User: What surface of 6-carboxy-5,6,7,8-tetrahydropterin synthase, from Planctomycetota, does this nanobody cover?

Target: MAAMLLTREFSFEAAHHLTKLPSGPEPVHGHTWRLNVTLEGPVQPDGMVFDFVKLGDVVEKKVLKKLDHADLNRVVANPSAERVALWVWKQLEALPLLSAVQVWECEGCSVTYRGEREKERV

Starting nanobody: EVQLVESGGGLVQAGGSLRLSCVASGISIDLNFLAWYRQPPGNERDWVATIVNGYTKYADSVKGRFTVSRDNAKNTLYLQMNSLEPEDTATYYCWDFDGDIWGQGTLVTVSS

A model of the two together, with the target as the first chain:
Amino acid sequence: MAAMLLTREFSFEAAHHLTKLPSGPEPVHGHTWRLNVTLEGPVQPDGMVFDFVKLGDVVEKKVLKKLDHADLNRVVANPSAERVALWVWKQLEALPLLSAVQVWECEGCSVTYRGEREKERV
Amino acid sequence: EVQLVESGGGLVQAGGSLRLSCVASGISIDLNFLAWYRQPPGNERDWVATIVNGYTKYADSVKGRFTVSRDNAKNTLYLQMNSLEPEDTATYYCWDFDGDIWGQGTLVTVSS
Repeated sequence: MAAMLLTREFSFEAAHHLTKLPSGPEPVHGHTWRLNVTLEGPVQPDGMVFDFVKLGDVVEKKVLKKLDHADLNRVVANPSAERVALWVWKQLEALPLLSAVQVWECEGCSVTYRGEREKERV
Repeated sequence: EVQLVESGGGLVQAGGSLRLSCVASGISIDLNFLAWYRQPPGNERDWVATIVNGYTKYADSVKGRFTVSRDNAKNTLYLQMNSLEPEDTATYYCWDFDGDIWGQGTLVTVSS
């Protein structure tokens, strides 16, 4: 059965600062973050892997309501893109087919977390 | 109007089994994003299992011990709980994501 990747893109405005740099904590700064959430699965009889609107609603309720217009340091400890990606993954744990979370801290600067694949061995 | 009613909770010894039911009215369960959550005493509500269309997913803490399923003819969602541990003690809730509707819960107590 063929599987497809379904990705929905989101953005939010948030401030953060890293607290454990070798030079000491950096100043607080804000920017636009981007978030891609990817599901992987077979196309269902309705012609979709998963309903994009439902995916959007889940991410809005579980992630964006907490991060948008927020200071990420109040939500995620030492909020690097990596830690934000892991935090987002946890918030979306009830979502079936979750395959990847990609977080863009800046243009050209992203981290992708793919979780643990249950089935595959190479 | 959507209603979800859980039943099947009770007192069970560690290692035992229980089957919880969630009877839905006002929705068809074969299309909805439905889940089981549990709230241990003094704690927040934790996700347990999801069923949507033909997909199921389980929290790591219950994988291999719990099975979510549904019976479309009875419009009922089930949670089969095997090899129960005292840490599974909680009030179990059925949740309909689409309507953001919760049942009233059913208490499961696992004694050592």

Reply: It covers a helix running through the target's K54, D57 and V58, and neighboring loops bearing Q44, F50 and E93 to L97. Numbering is sequential along each chain, not an antibody scheme. All structures and binding effects here are predictions, not experimental results.

User: What about T50→W/K57→M in the binder's CDR2?

Reply: T50 hydrogen-bonds to the target's A94 backbone and rests on P96, while K57 bonds to the backbone of E93 and L95. The variant is predicted to bind far worse, with no reliable placement. Both changes remove hydrogen-bonding groups, so either could be responsible.

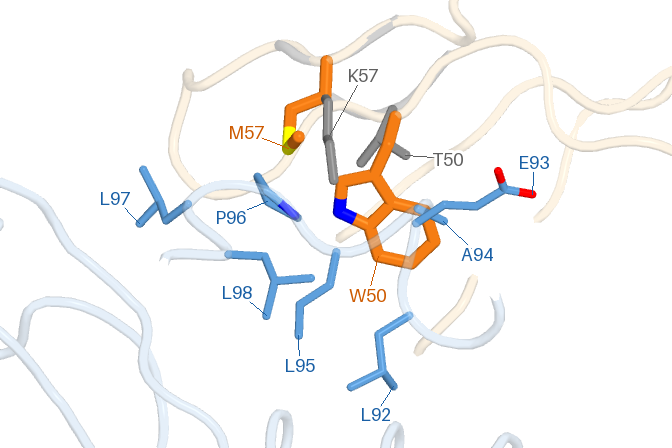
T50→W/K57→M overlaid on the earlier pose near target E93 to L97, with old side chains gray, new ones orange and target residues blue. The close-ups each come from a single predicted structure, whose polar contacts are dashed; the text goes by what most predictions agree on, which may be fewer bonds.

User: And L31→T/D98→A?

Reply: L31 in CDR1 only grazes the target's K54, with which D98 in CDR3 forms a salt bridge. Predicted affinity decreases sharply, and the pose becomes uncertain. The lost charge pair is a plausible cause, but neither change is isolated.

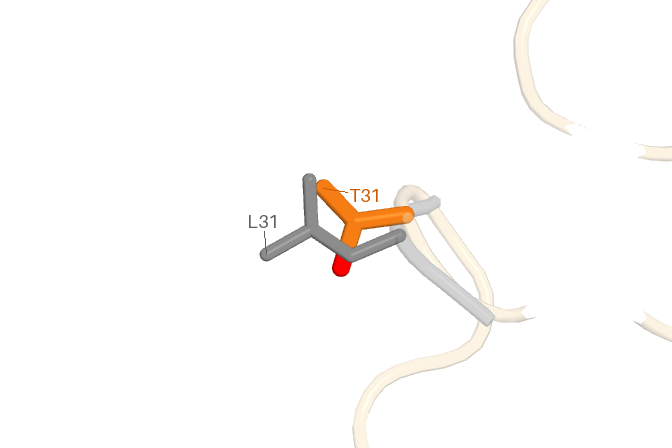
L31→T overlaid on the earlier pose, with no target residue close enough to show.

User: What does F33→D do?

Reply: This CDR1 ring lies against the target's F50, L95 and P96. The variant scores far below the baseline and finds no dependable pose. A charge probably fits poorly in this hydrophobic patch.

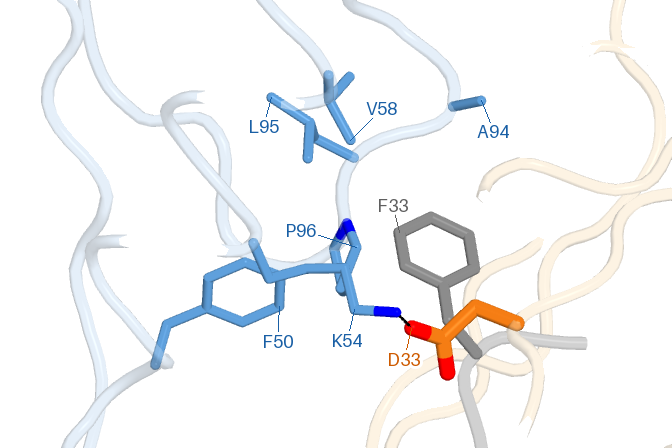
F33→D amid target F50, L95 and P96.

User: How about F97→L in CDR3?

Reply: F97 sits on the target's D57 and V58. Predicted affinity increases, making this the baseline. Leucine keeps both contacts, reaches K61 and hydrogen-bonds to it through its backbone, while the binder's D100 also meets K61. The smaller side chain may let the loop settle against the helix.

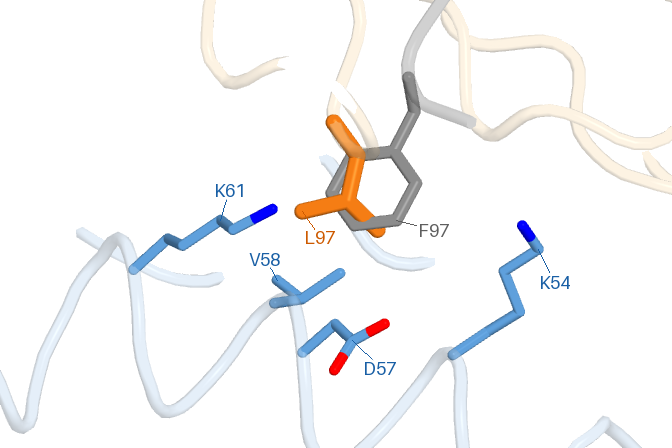
F97→L beside target D57, V58 and K61.

User: What about T50→N?

Reply: Threonine supplies the bond to the target's A94 and the contact with P96. Predicted affinity is much lower, with no convincing pose. Asparagine can hydrogen-bond too, but perhaps with the wrong geometry.

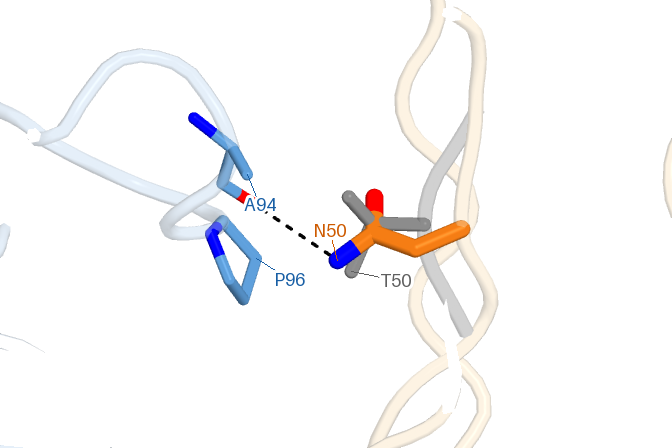
T50→N near target A94 and P96.

User: And T50→D?

Reply: This replaces the same hydroxyl facing the target's A94. The variant is predicted to bind much worse, and its placement is unreliable. Aspartate normally cannot donate a hydrogen bond, which a backbone carbonyl would need.

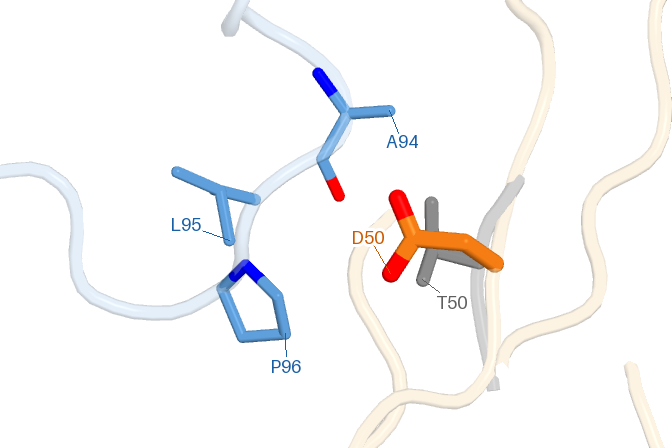
T50→D overlaid on the earlier pose by target A94, L95 and P96.

User: What happens with L97→F/D100→T?

Reply: The binder's L97 touches the target's D57, V58 and K61, while D100 touches K61 and pairs with K65. The variant scores below the baseline. Phenylalanine keeps the backbone bond to K61 but loses the packing there, and threonine hydrogen-bonds to K61 without the K65 salt bridge. The earlier preference for leucine suggests the ring contributes to the drop.

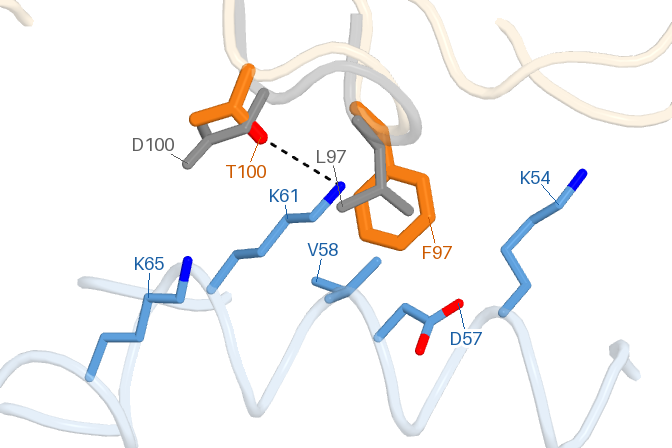
L97→F/D100→T along target D57, V58, K61 and K65.

User: How does T50→I fare?

Reply: Threonine is branched like isoleucine, but bonds to the target's A94. Predicted affinity decreases steeply, leaving no trustworthy pose. Branching alone seems insufficient without the hydroxyl and compact size.

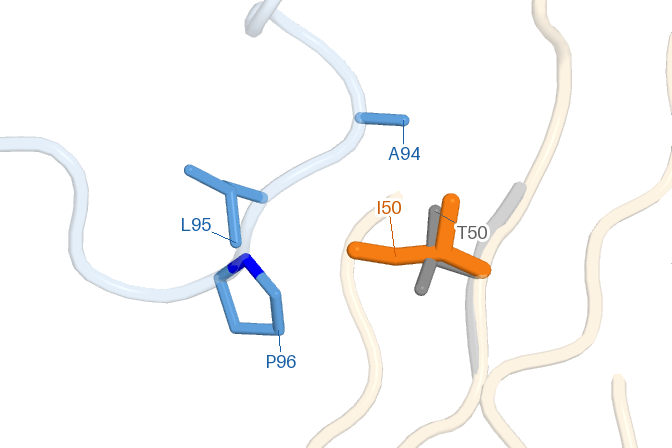
T50→I overlaid on the earlier pose beside target A94, L95 and P96.

User: And D100→N?

Reply: D100 leans on the target's K61 and pairs with K65. Predicted affinity is essentially unchanged, and the baseline stays. Asparagine keeps the K61 contact without the salt bridge, suggesting that aspartate's charge adds little here.

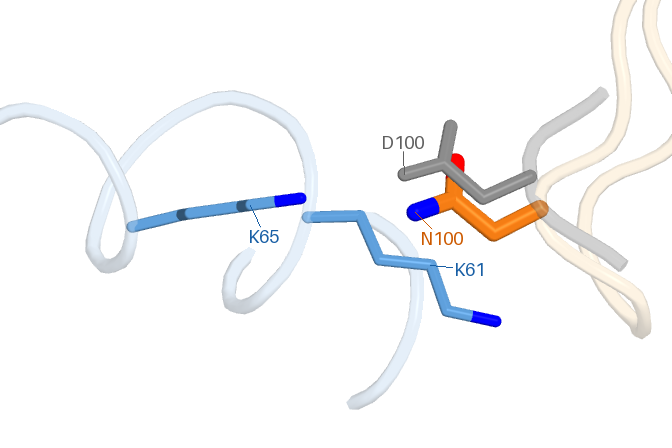
D100→N near target K61 and K65.

User: What about T50→Y?

Reply: The threonine sits against the target's A94 and P96. This variant scores far below the baseline and has no credible pose. Tyrosine's hydroxyl lies beyond a bulky ring, probably too far out to take over the backbone bond.

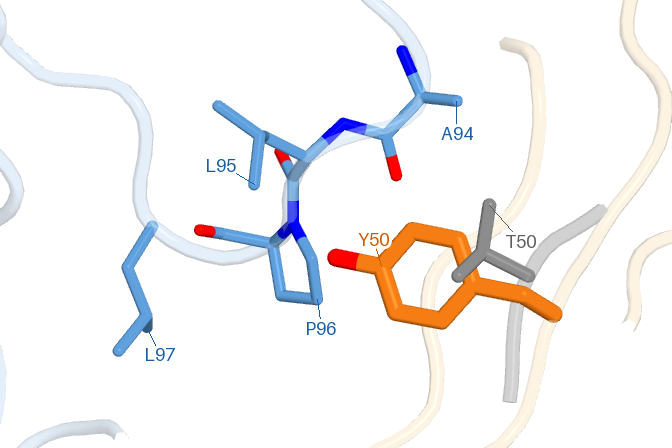
T50→Y overlaid on the earlier pose by target A94 to L97.

User: And D100→E?

Reply: Aspartate touches the target's K61 but forms a salt bridge only with K65. The variant is predicted to bind better and becomes the baseline. Glutamate pairs with both lysines, although the binder's F33 loses contact with the target's F50. The extra reach probably positions the charge more usefully.

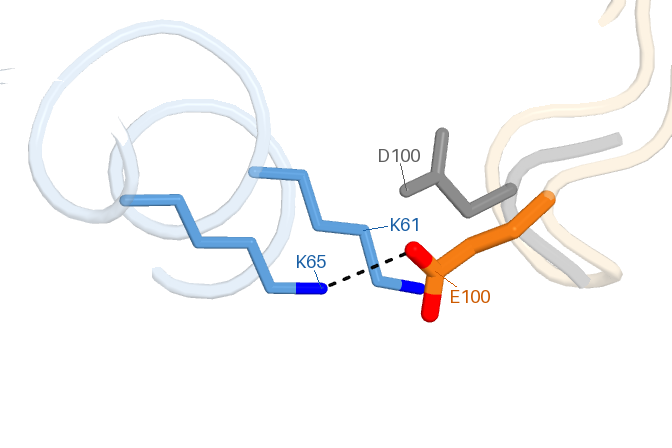
D100→E beside target K61 and K65.

User: What does L97→W do?

Reply: Here the binder's leucine rests on the target's V58 and K61, with its backbone bonded to K61. Predicted affinity is lower. Tryptophan touches V58 and K62 but loses K61. The binder's Y37 also loses its bond to K62, and F33 its contact with A94, suggesting that the bulk disturbs neighbors.

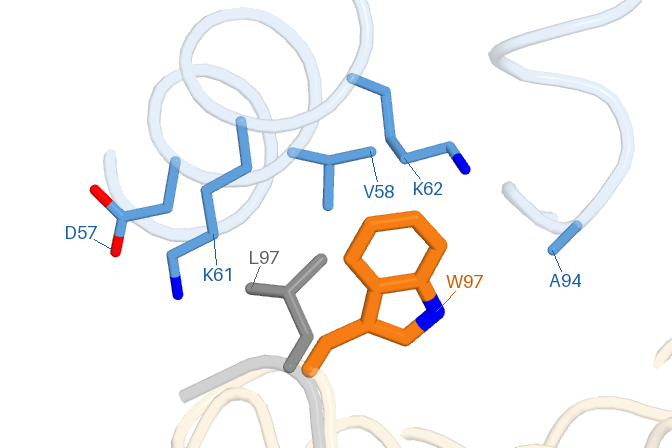
L97→W among target V58, K61 and K62.

User: How about W95→Q?

Reply: This CDR3 tryptophan lies against the target's K62. Predicted affinity decreases. Glutamine hydrogen-bonds to K62, and contacts shift elsewhere: the binder's F33 trades A94 for F50 and K54, while Y55 loses a bond to the target's V49 backbone. A broad ring may support the lysine's hydrocarbon stem better.

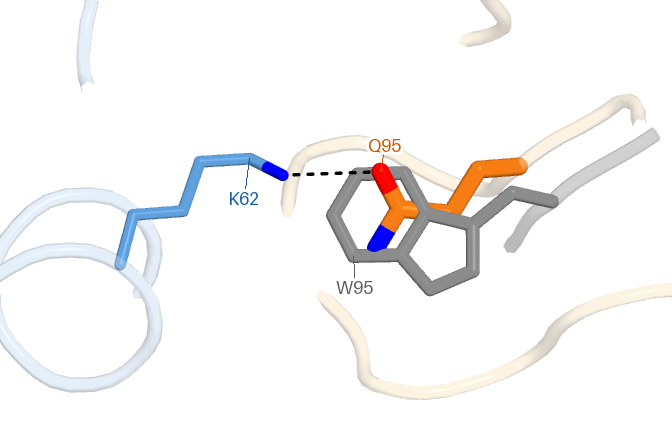
W95→Q next to target K62.

User: And V52→L in CDR2?

Reply: Valine touches the target's F50 and P96. The variant is predicted to bind worse. Leucine keeps only F50, the binder's Y55 loses V49 and F50, and its K57 loses P96. The longer side chain may nudge CDR2 out of place.

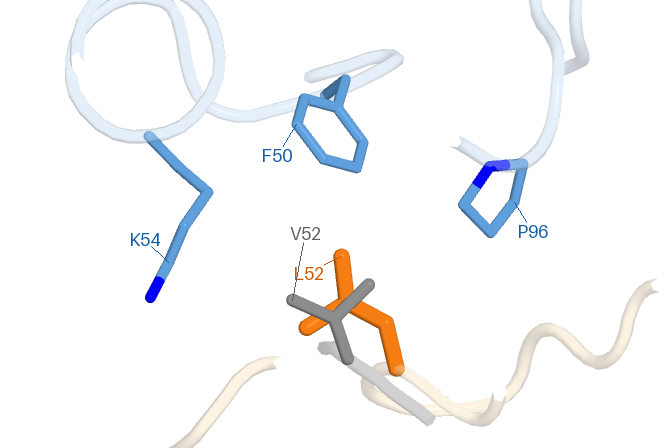
V52→L near target F50, K54 and P96.

User: What about L97→I?

Reply: The binder's leucine spans the target's V58 and K61. This variant scores below the baseline. Isoleucine retains V58 and the backbone bond but stops packing against K61, although the binder's F33 regains F50. Since the two are equal in size, shape probably matters.

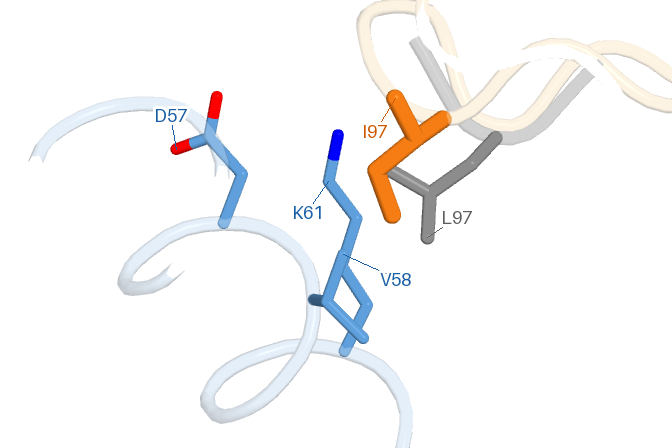
L97→I beside target D57, V58 and K61.

User: And E100→G?

Reply: Glutamate rests on the target's K61 and pairs with it and K65. Predicted affinity is lower. Glycine merely brushes K61, so the loss of both packing and charge pairs likely explains the drop.

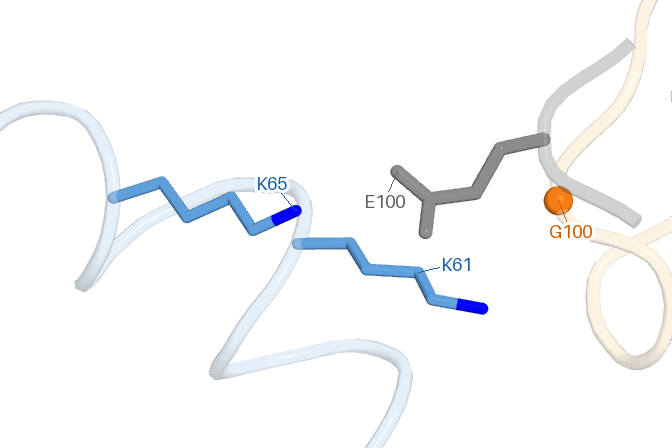
E100→G near target K61 and K65.

User: What happens with L31→N/G99→H?

Reply: L31 makes glancing contact with the target's K54, and G99 in CDR3 has no consistent partner. Predicted affinity is higher, so both changes are carried forward. N31 hydrogen-bonds to K54 through its backbone, while H99 still has no stable contact. The bond may help, but neither change can be credited alone.

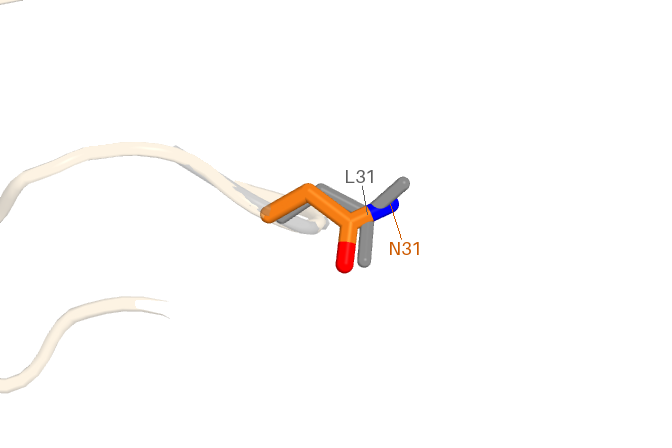
L31→N, with no target residue near enough to be drawn.

User: Which design is best overall?

Reply: The one carrying L31→N/F97→L/G99→H/D100→E, which is predicted to bind far better than the start and has a confidently modelled interface.

Final nanobody: EVQLVESGGGLVQAGGSLRLSCVASGISIDNNFLAWYRQPPGNERDWVATIVNGYTKYADSVKGRFTVSRDNAKNTLYLQMNSLEPEDTATYYCWDLDHEIWGQGTLVTVSS

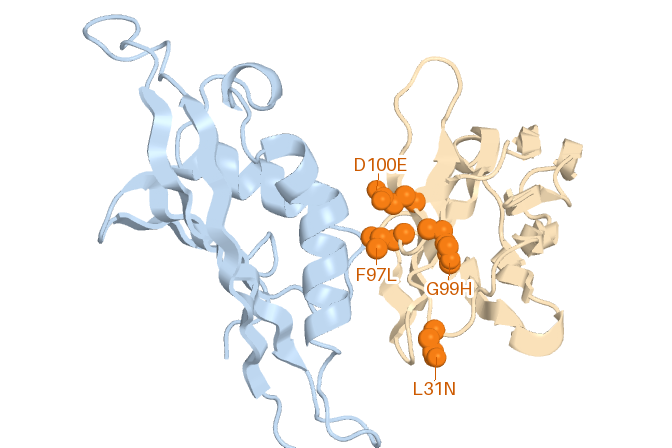
The final complex, with the target pale blue, the binder pale orange and the changed side chains as orange spheres.

User: So what does this target want from a binder?

Reply: At the target's loops, the predictions favor hydrophobic packing alongside well-placed backbone hydrogen bonds. The binder's F33 covers V58, A94 and L95, compact V52 fits against F50 and P96, and T50 bonds to A94. Binder residues W47, Y55 and K57 also grip these loops, though none is varied alone.

Along the target's helix, they favor leucine at binder position 97 against V58 and K61, tryptophan at 95 against K62, and glutamate at 100, which in the final model packs against K61 and pairs with K65. The binder's D98 and N31 meet K54, with their individual contributions unresolved.

They weigh most heavily against replacing the binder's T50 or putting aspartate at 33. They also disfavor leucine at 52, glutamine at 95, rings or isoleucine at 97, and glycine at 100.